# Mutational analysis of a minibinder against a DUF952 protein

The binder covered a mixed surface on a DUF952 domain-containing protein from Rhodobacterales: a strand, the short helix preceding it, part of an N-terminal helix and nearby loops. The binder itself was a helical miniprotein of 85 residues. All structures and outcomes described here were predictions, with no affinity measurements behind them.

Target sequence: MEIYKILRADEWSALRSQKETSGAPIDVSDGFIHFSTAAQARETAAKHFAGADGLYLAALDSDALGDALKWEVSRGDALFPHLYGPLRLSDILWCQPLPLGADGTHTFPIGFS

Starting binder sequence: SEEEKKKFLKYVEKLAEIMALKFAILKFLMEEKGATEEEWKESKQLNKEFFQLYVGADEISEKDFNKKFSELMERFIKFASKFMQ

The two are predicted to dock like this:
Amino acid sequence: MEIYKILRADEWSALRSQKETSGAPIDVSDGFIHFSTAAQARETAAKHFAGADGLYLAALDSDALGDALKWEVSRGDALFPHLYGPLRLSDILWCQPLPLGADGTHTFPIGFS
Amino acid sequence: SEEEKKKFLKYVEKLAEIMALKFAILKFLMEEKGATEEEWKESKQLNKEFFQLYVGADEISEKDFNKKFSELMERFIKFASKFMQ
Repeated sequence: MEIYKILRADEWSALRSQKETSGAPIDVSDGFIHFSTAAQARETAAKHFAGADGLYLAALDSDALGDALKWEVSRGDALFPHLYGPLRLSDILWCQPLPLGADGTHTFPIGFS
Repeated sequence: SEEEKKKFLKYVEKLAEIMALKFAILKFLMEEKGATEEEWKESKQLNKEFFQLYVGADEISEKDFNKKFSELMERFIKFASKFMQ
């Protein structure tokens, strides 16, 4: 199933250059990279990235990440995908800008669930 | 030259934008036609191969990029034609 990561511009740039990342500061601190389902990604953008420019949305296949990807309970008693390992550029299905719209909400890609 | 390389990479960025729209349209058509699990997997893999070509474009020659892009486009057209009836 598809899972998503919202990246700040410098985080995407570093991932492209280094071919892998241990994630955002919170991911490094927690010891795993936080991902989202489609619905969770919209919620994350609204709650944690409100008003932020220069965002990118990366898509991955959870099945391709193997046993390092675990579905664990987090906020709201929902399961969230957590990656215990690096996010590799080679694992990314696609990555696109996630622009801030005029109404202050982010515009998700055409055909995004 | 450095300037020619910069122009080429900007062109690759525009190709990526165009192909993202084509894949969004293909997704809608595949939903309408009731694509199989194997067809969804093939579409996902094909889209990934395009993306990996774009993100790696600065590491290969323009000639090699164009050859790989043409091969991927042949696969895309053949695959997508199933859903354009």

The binder's second helix supplied most of the starting interface, while its first reached target Ile110 and Gly111. Each design introduced mutations into the incumbent, the best binder so far.

## Glutamine 52 to asparagine

Binder Gln52, which hydrogen-bonded to the target backbone at Leu89 and Ile92 and rested against Ser90, was shortened to asparagine. The mutation was computed to be strongly unfavorable. No reliable binding pose emerged, perhaps because the shorter amide could not reach those backbone groups.

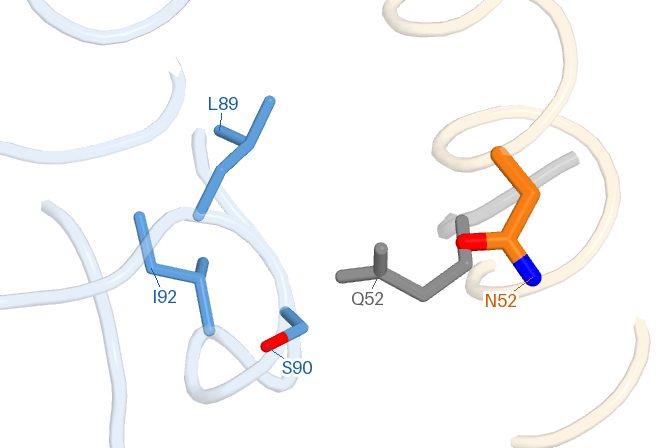
Glutamine 52 (gray) to asparagine (orange), with target Leu89, Ser90 and Ile92 in blue. Only one of the repeated predictions is pictured each time, with dashes for its possible hydrogen bonds; the text counts only contacts that most of the models share.

## Phenylalanine 51 to threonine, glutamate 59 to aspartate

Binder Phe51 nestled among target Trp12, Ile92, Leu93, Trp94 and Cys95, and binder Glu59 formed a salt bridge with target Lys19. Replacing them with threonine and aspartate was computed to be highly unfavorable. The binder could not be placed with confidence; lost hydrophobic packing, a shortened acid or both may have been responsible.

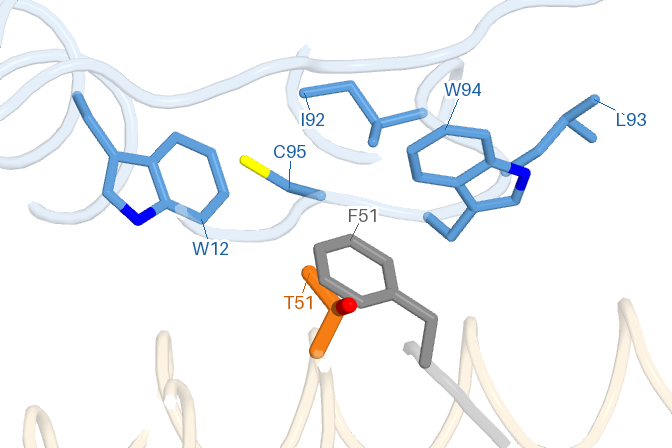
Phenylalanine 51 to threonine, beside target Trp12 and Ile92 through Cys95.

## Asparagine 47 to isoleucine

Binder Asn47 only grazed target Leu93 and Trp94. Isoleucine here was computed to be favorable, and this design became the incumbent. The new side chain packed against target Trp94, probably covering the indole better than a small amide could. The backbone of binder Val55 also gained a hydrogen bond to target Arg16.

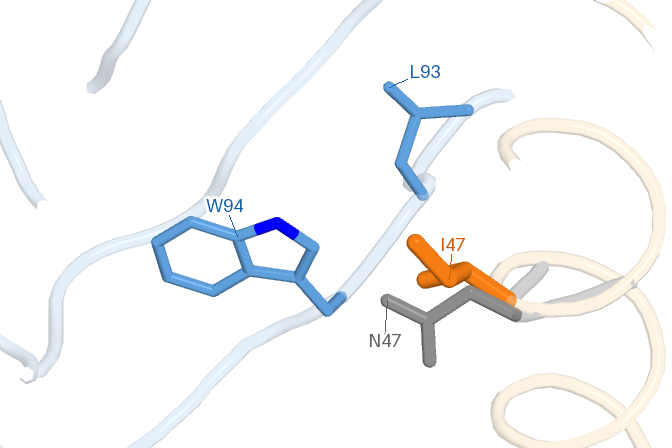
Asparagine 47 to isoleucine, near target Leu93 and Trp94.

## Isoleucine 47 to tryptophan, glutamine 52 to tyrosine

Tryptophan replaced binder Ile47, which lay against target Trp94, and tyrosine replaced the backbone-binding Gln52. The pair was computed to be strongly unfavorable. No dependable complex was obtained, possibly because the rings crowded the interface or the glutamine's hydrogen bonds were missed.

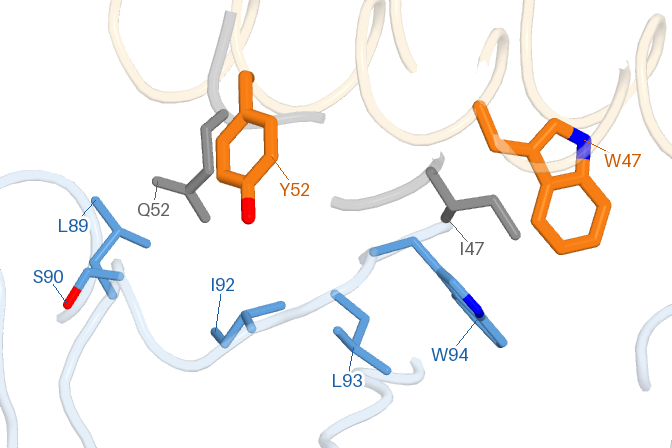
Isoleucine 47 to tryptophan and glutamine 52 to tyrosine, with target Leu89, Ile92 and Trp94.

## Isoleucine 47 to leucine, phenylalanine 51 to histidine

Binder Ile47 and Phe51, which both touched target Trp94, became leucine and histidine. This design was computed to be very unfavorable, and its pose was uncertain. A polar ring in a hydrophobic patch seemed the likelier cause, although leucine was never tested alone.

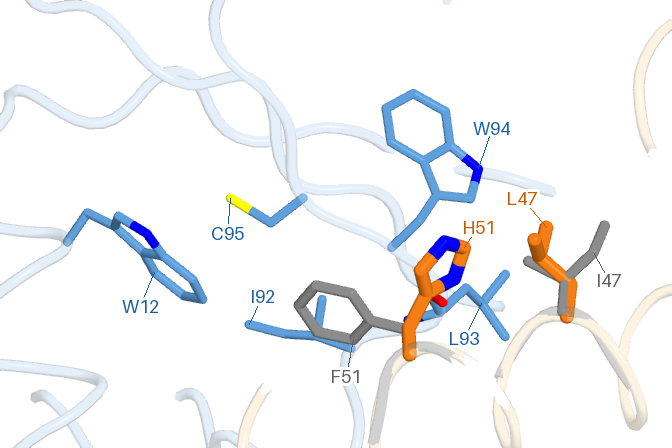
Isoleucine 47 to leucine and phenylalanine 51 to histidine, overlaid on the earlier pose beside target Trp12 and Ile92 through Cys95.

## Tyrosine 11 to isoleucine, isoleucine 47 to arginine

Binder Tyr11, with no persistent target contact, became isoleucine, while Ile47, on target Trp94, became arginine. Computed to be strongly favorable, both mutations passed into the new incumbent. Arg47 kept the packing on target Trp94 and added a hydrogen bond to target Gln96, whereas Ile11 made no lasting contact. Binder Lys44 also packed against target Asp61 and regained its salt bridge there. Arginine plausibly suited the site by laying its long chain over the indole and offering a polar tip, though a contribution from Ile11 could not be excluded.

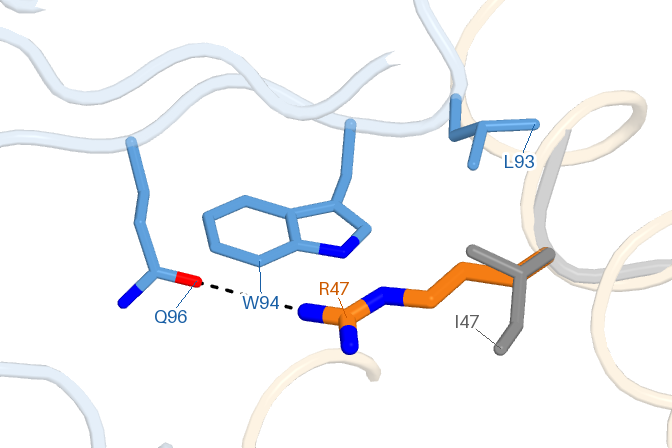
Isoleucine 47 to arginine, with target Leu93, Trp94 and Gln96.

## Lysine 67 to glutamate

Lys67, on the binder's third helix, had no stable target partner. Reversing its charge with glutamate was computed to be roughly neutral, and the incumbent was retained. Glutamate likewise stayed out of contact, which probably explained the indifference.

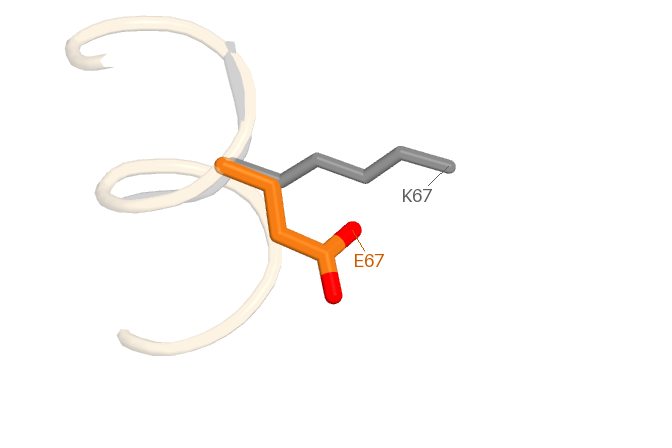
Lysine 67 to glutamate, with no target residue near enough to draw.

## Lysine 44 to arginine, valine 55 to tryptophan

Binder Lys44 paired with target Asp61 and touched Leu93, while binder Val55 lay against target Trp12 and Leu89. Introducing arginine and tryptophan was computed to be highly unfavorable. Arg44 kept the salt bridge and reached target Glu2, and Trp55 retained valine's partners. However, binder Gln52 lost its contacts with target Leu89 and Ser90, and binder Lys48 left target Asp91. The added bulk may have displaced the helix.

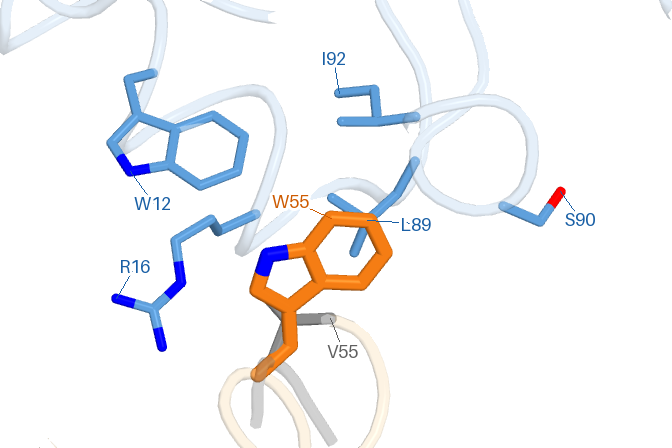
Valine 55 to tryptophan, near target Trp12, Arg16 and Leu89.

## Arginine 47 to isoleucine, glutamine 52 to valine

Binder Arg47, which engaged target Trp94 and Gln96, reverted to isoleucine, and Gln52, bonded to the target backbone, became valine. Together they were computed to be strongly unfavorable, leaving no credible pose. Since Ile47 had supported a pose earlier, suspicion fell mainly on valine, whose side chain cannot form hydrogen bonds.

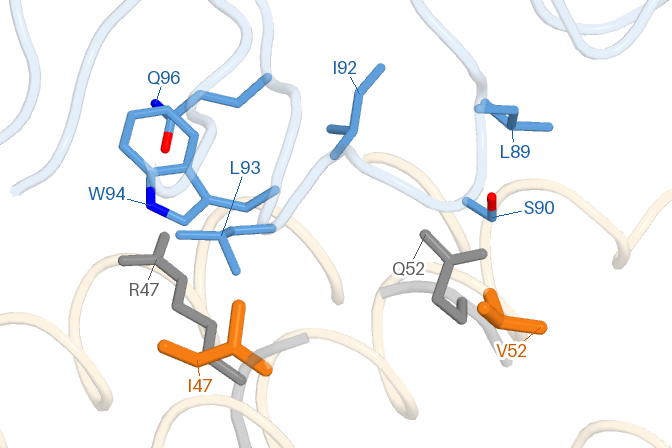
Arginine 47 to isoleucine and glutamine 52 to valine, with target Leu89, Ile92, Trp94 and Gln96.

## Phenylalanine 28 to asparagine, lysine 48 to asparagine

Binder Phe28 had no consistent target contact, whereas Lys48 hydrogen-bonded to the backbone of target Ser90 and lay along Asp91 and Leu93. Asparagine at both positions was computed to be very unfavorable. The binding geometry was left unresolved. Losing lysine's reach was one possible cause, and disturbing the binder's own packing another.

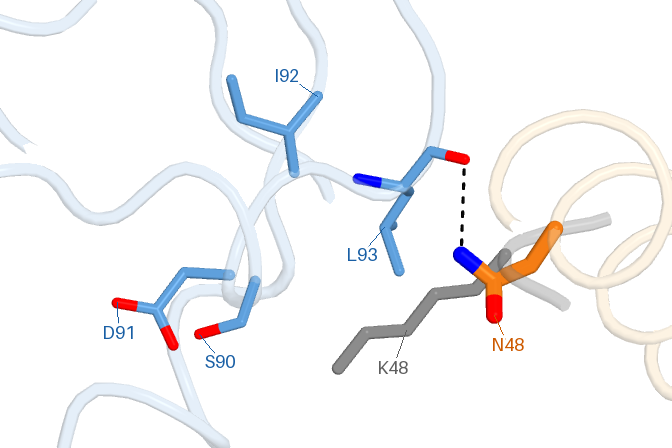
Lysine 48 to asparagine, beside target Ser90 through Leu93.

## Alanine 24 to glutamine, glutamine 52 to aspartate

Glutamine replaced binder Ala24, which touched target Ile110, and aspartate replaced Gln52, the partner of target Leu89, Ser90 and Ile92. The combination was computed to be strongly unfavorable. Gln24 packed against target Pro109 and Ile110 and bonded to the latter's backbone, but Asp52 merely brushed target Ile92. Nearby, binder Lys48 and Phe51 gained contacts while Lys44, Lys48 and Val55 lost others. The gains apparently could not offset removing the hydrogen-bond donor at position 52.

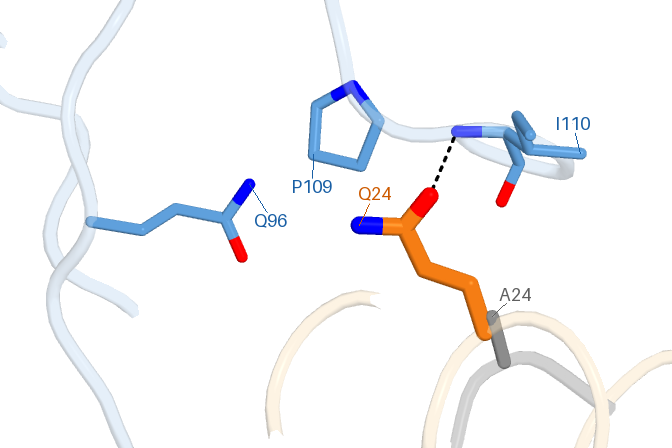
Alanine 24 to glutamine, with target Gln96, Pro109 and Ile110.

## Phenylalanine 28 to methionine

Binder Phe28, lacking a steady target partner, became methionine. The change was computed to be essentially neutral and was not kept. Methionine found no partner either, suggesting that another large hydrophobic residue could serve here.

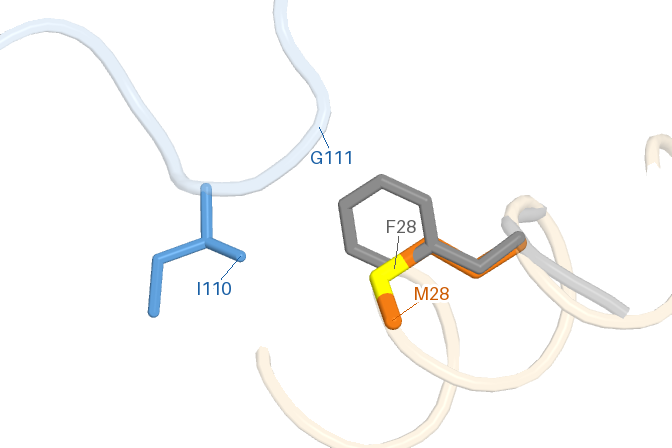
Phenylalanine 28 to methionine, near target Ile110 and Gly111.

## Alanine 24 to lysine, phenylalanine 51 to asparagine

Binder Ala24, against target Ile110, became lysine, and Phe51, in the patch around target Trp12 and Trp94, became asparagine. This pairing was computed to be highly unfavorable. No trustworthy pose remained, consistent with lost aromatic packing, although the lysine may also have interfered.

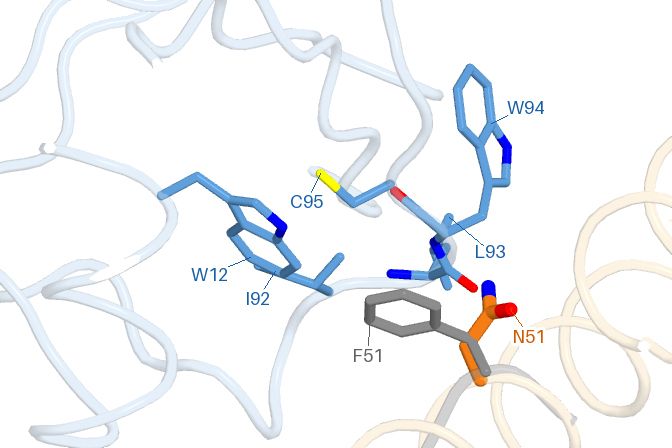
Phenylalanine 51 to asparagine, overlaid on the earlier pose with target Trp12 and Ile92 through Cys95.

## Arginine 47 to histidine

Histidine replaced binder Arg47, which spanned target Trp94 and Gln96. The mutation was computed to be unfavorable. His47 still packed against the tryptophan but lacked the hydrogen bond to target Gln96, suggesting that arginine's reach mattered.

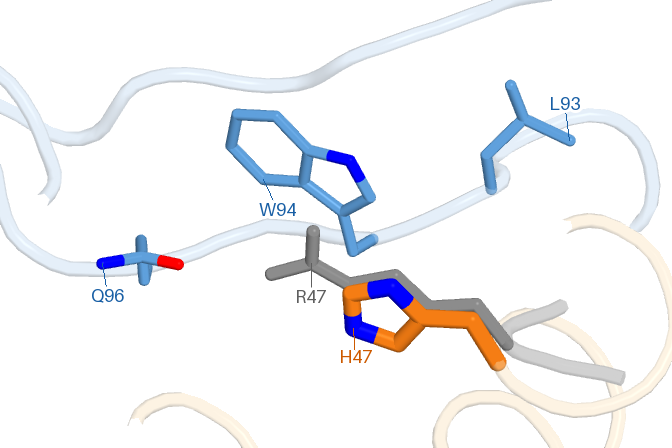
Arginine 47 to histidine, beside target Leu93, Trp94 and Gln96.

## Phenylalanine 51 to methionine

Binder Phe51, in contact with target Trp12 and Ile92 through Cys95, was exchanged for methionine. The exchange was computed to be strongly unfavorable, with no well-defined complex. Hydrophobicity alone seemed insufficient, as a flexible chain probably could not substitute for the flat ring.

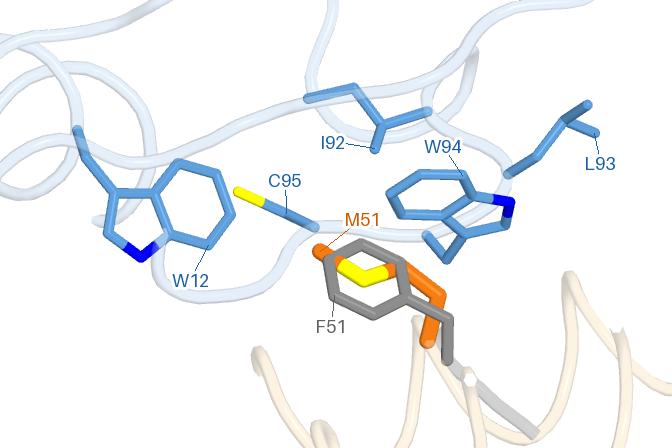
Phenylalanine 51 to methionine, among target Trp12 and Ile92 through Cys95.

## Phenylalanine 51 to alanine

Binder Phe51, seated in that same patch, was trimmed to alanine. Removing the ring was computed to be very unfavorable. The binder had no reliable placement, presumably because a methyl group left the patch uncovered.

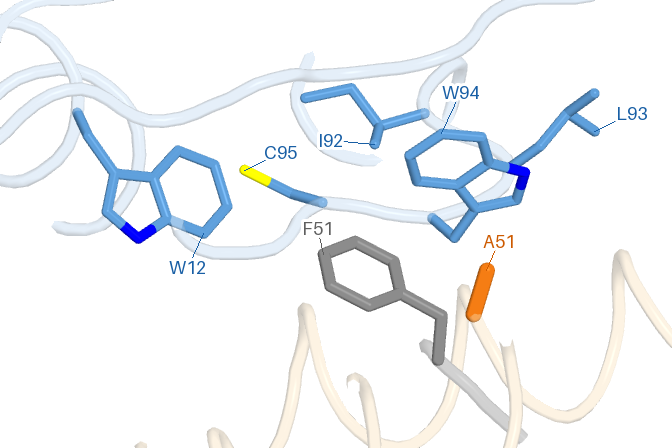
Phenylalanine 51 to alanine, with target Trp12 and Ile92 through Cys95.

## The final design

The best design carried tyrosine 11 to isoleucine and asparagine 47 to arginine. Relative to the start it was computed to be strongly favorable, with a confidently predicted interface.

Final binder sequence: SEEEKKKFLKIVEKLAEIMALKFAILKFLMEEKGATEEEWKESKQLRKEFFQLYVGADEISEKDFNKKFSELMERFIKFASKFMQ

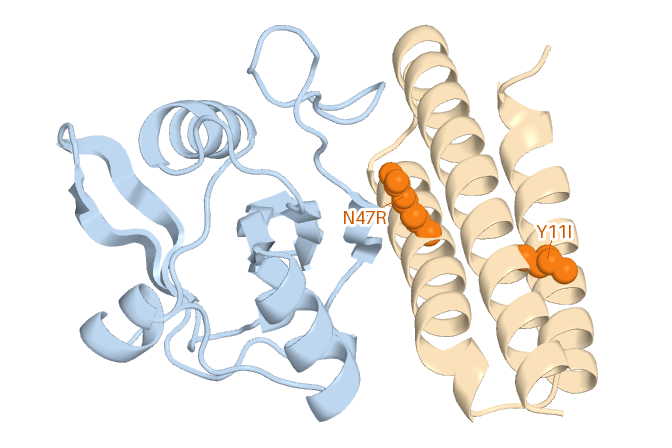
The final complex, with the target pale blue, the binder pale orange and the mutated side chains as orange spheres.

## What the predictions favored

The predictions favored an interface carried by the binder's second helix. Position 51 called for phenylalanine against the hydrophobic patch around target Trp12 and Trp94, and position 52 for glutamine, long enough to hydrogen-bond to the target backbone. Every design altering either was computed to be strongly unfavorable, including the single mutations. At position 47, arginine fared best, combining packing on target Trp94 with a hydrogen bond to Gln96.

Around this core, the preferred binder kept Lys44 and Glu59 opposite target Asp61 and Lys19, Lys48 on the backbone of target Ser90, and small nonpolar residues at positions 24 and 55, although none of these was varied alone. Methionine at binder position 28 and glutamate at 67 offered no predicted gain. The predictions argued against smaller or polar residues at 51, against shortening or removing the amide side chain at 52 and, more tentatively, against added bulk at 44 and 55 together.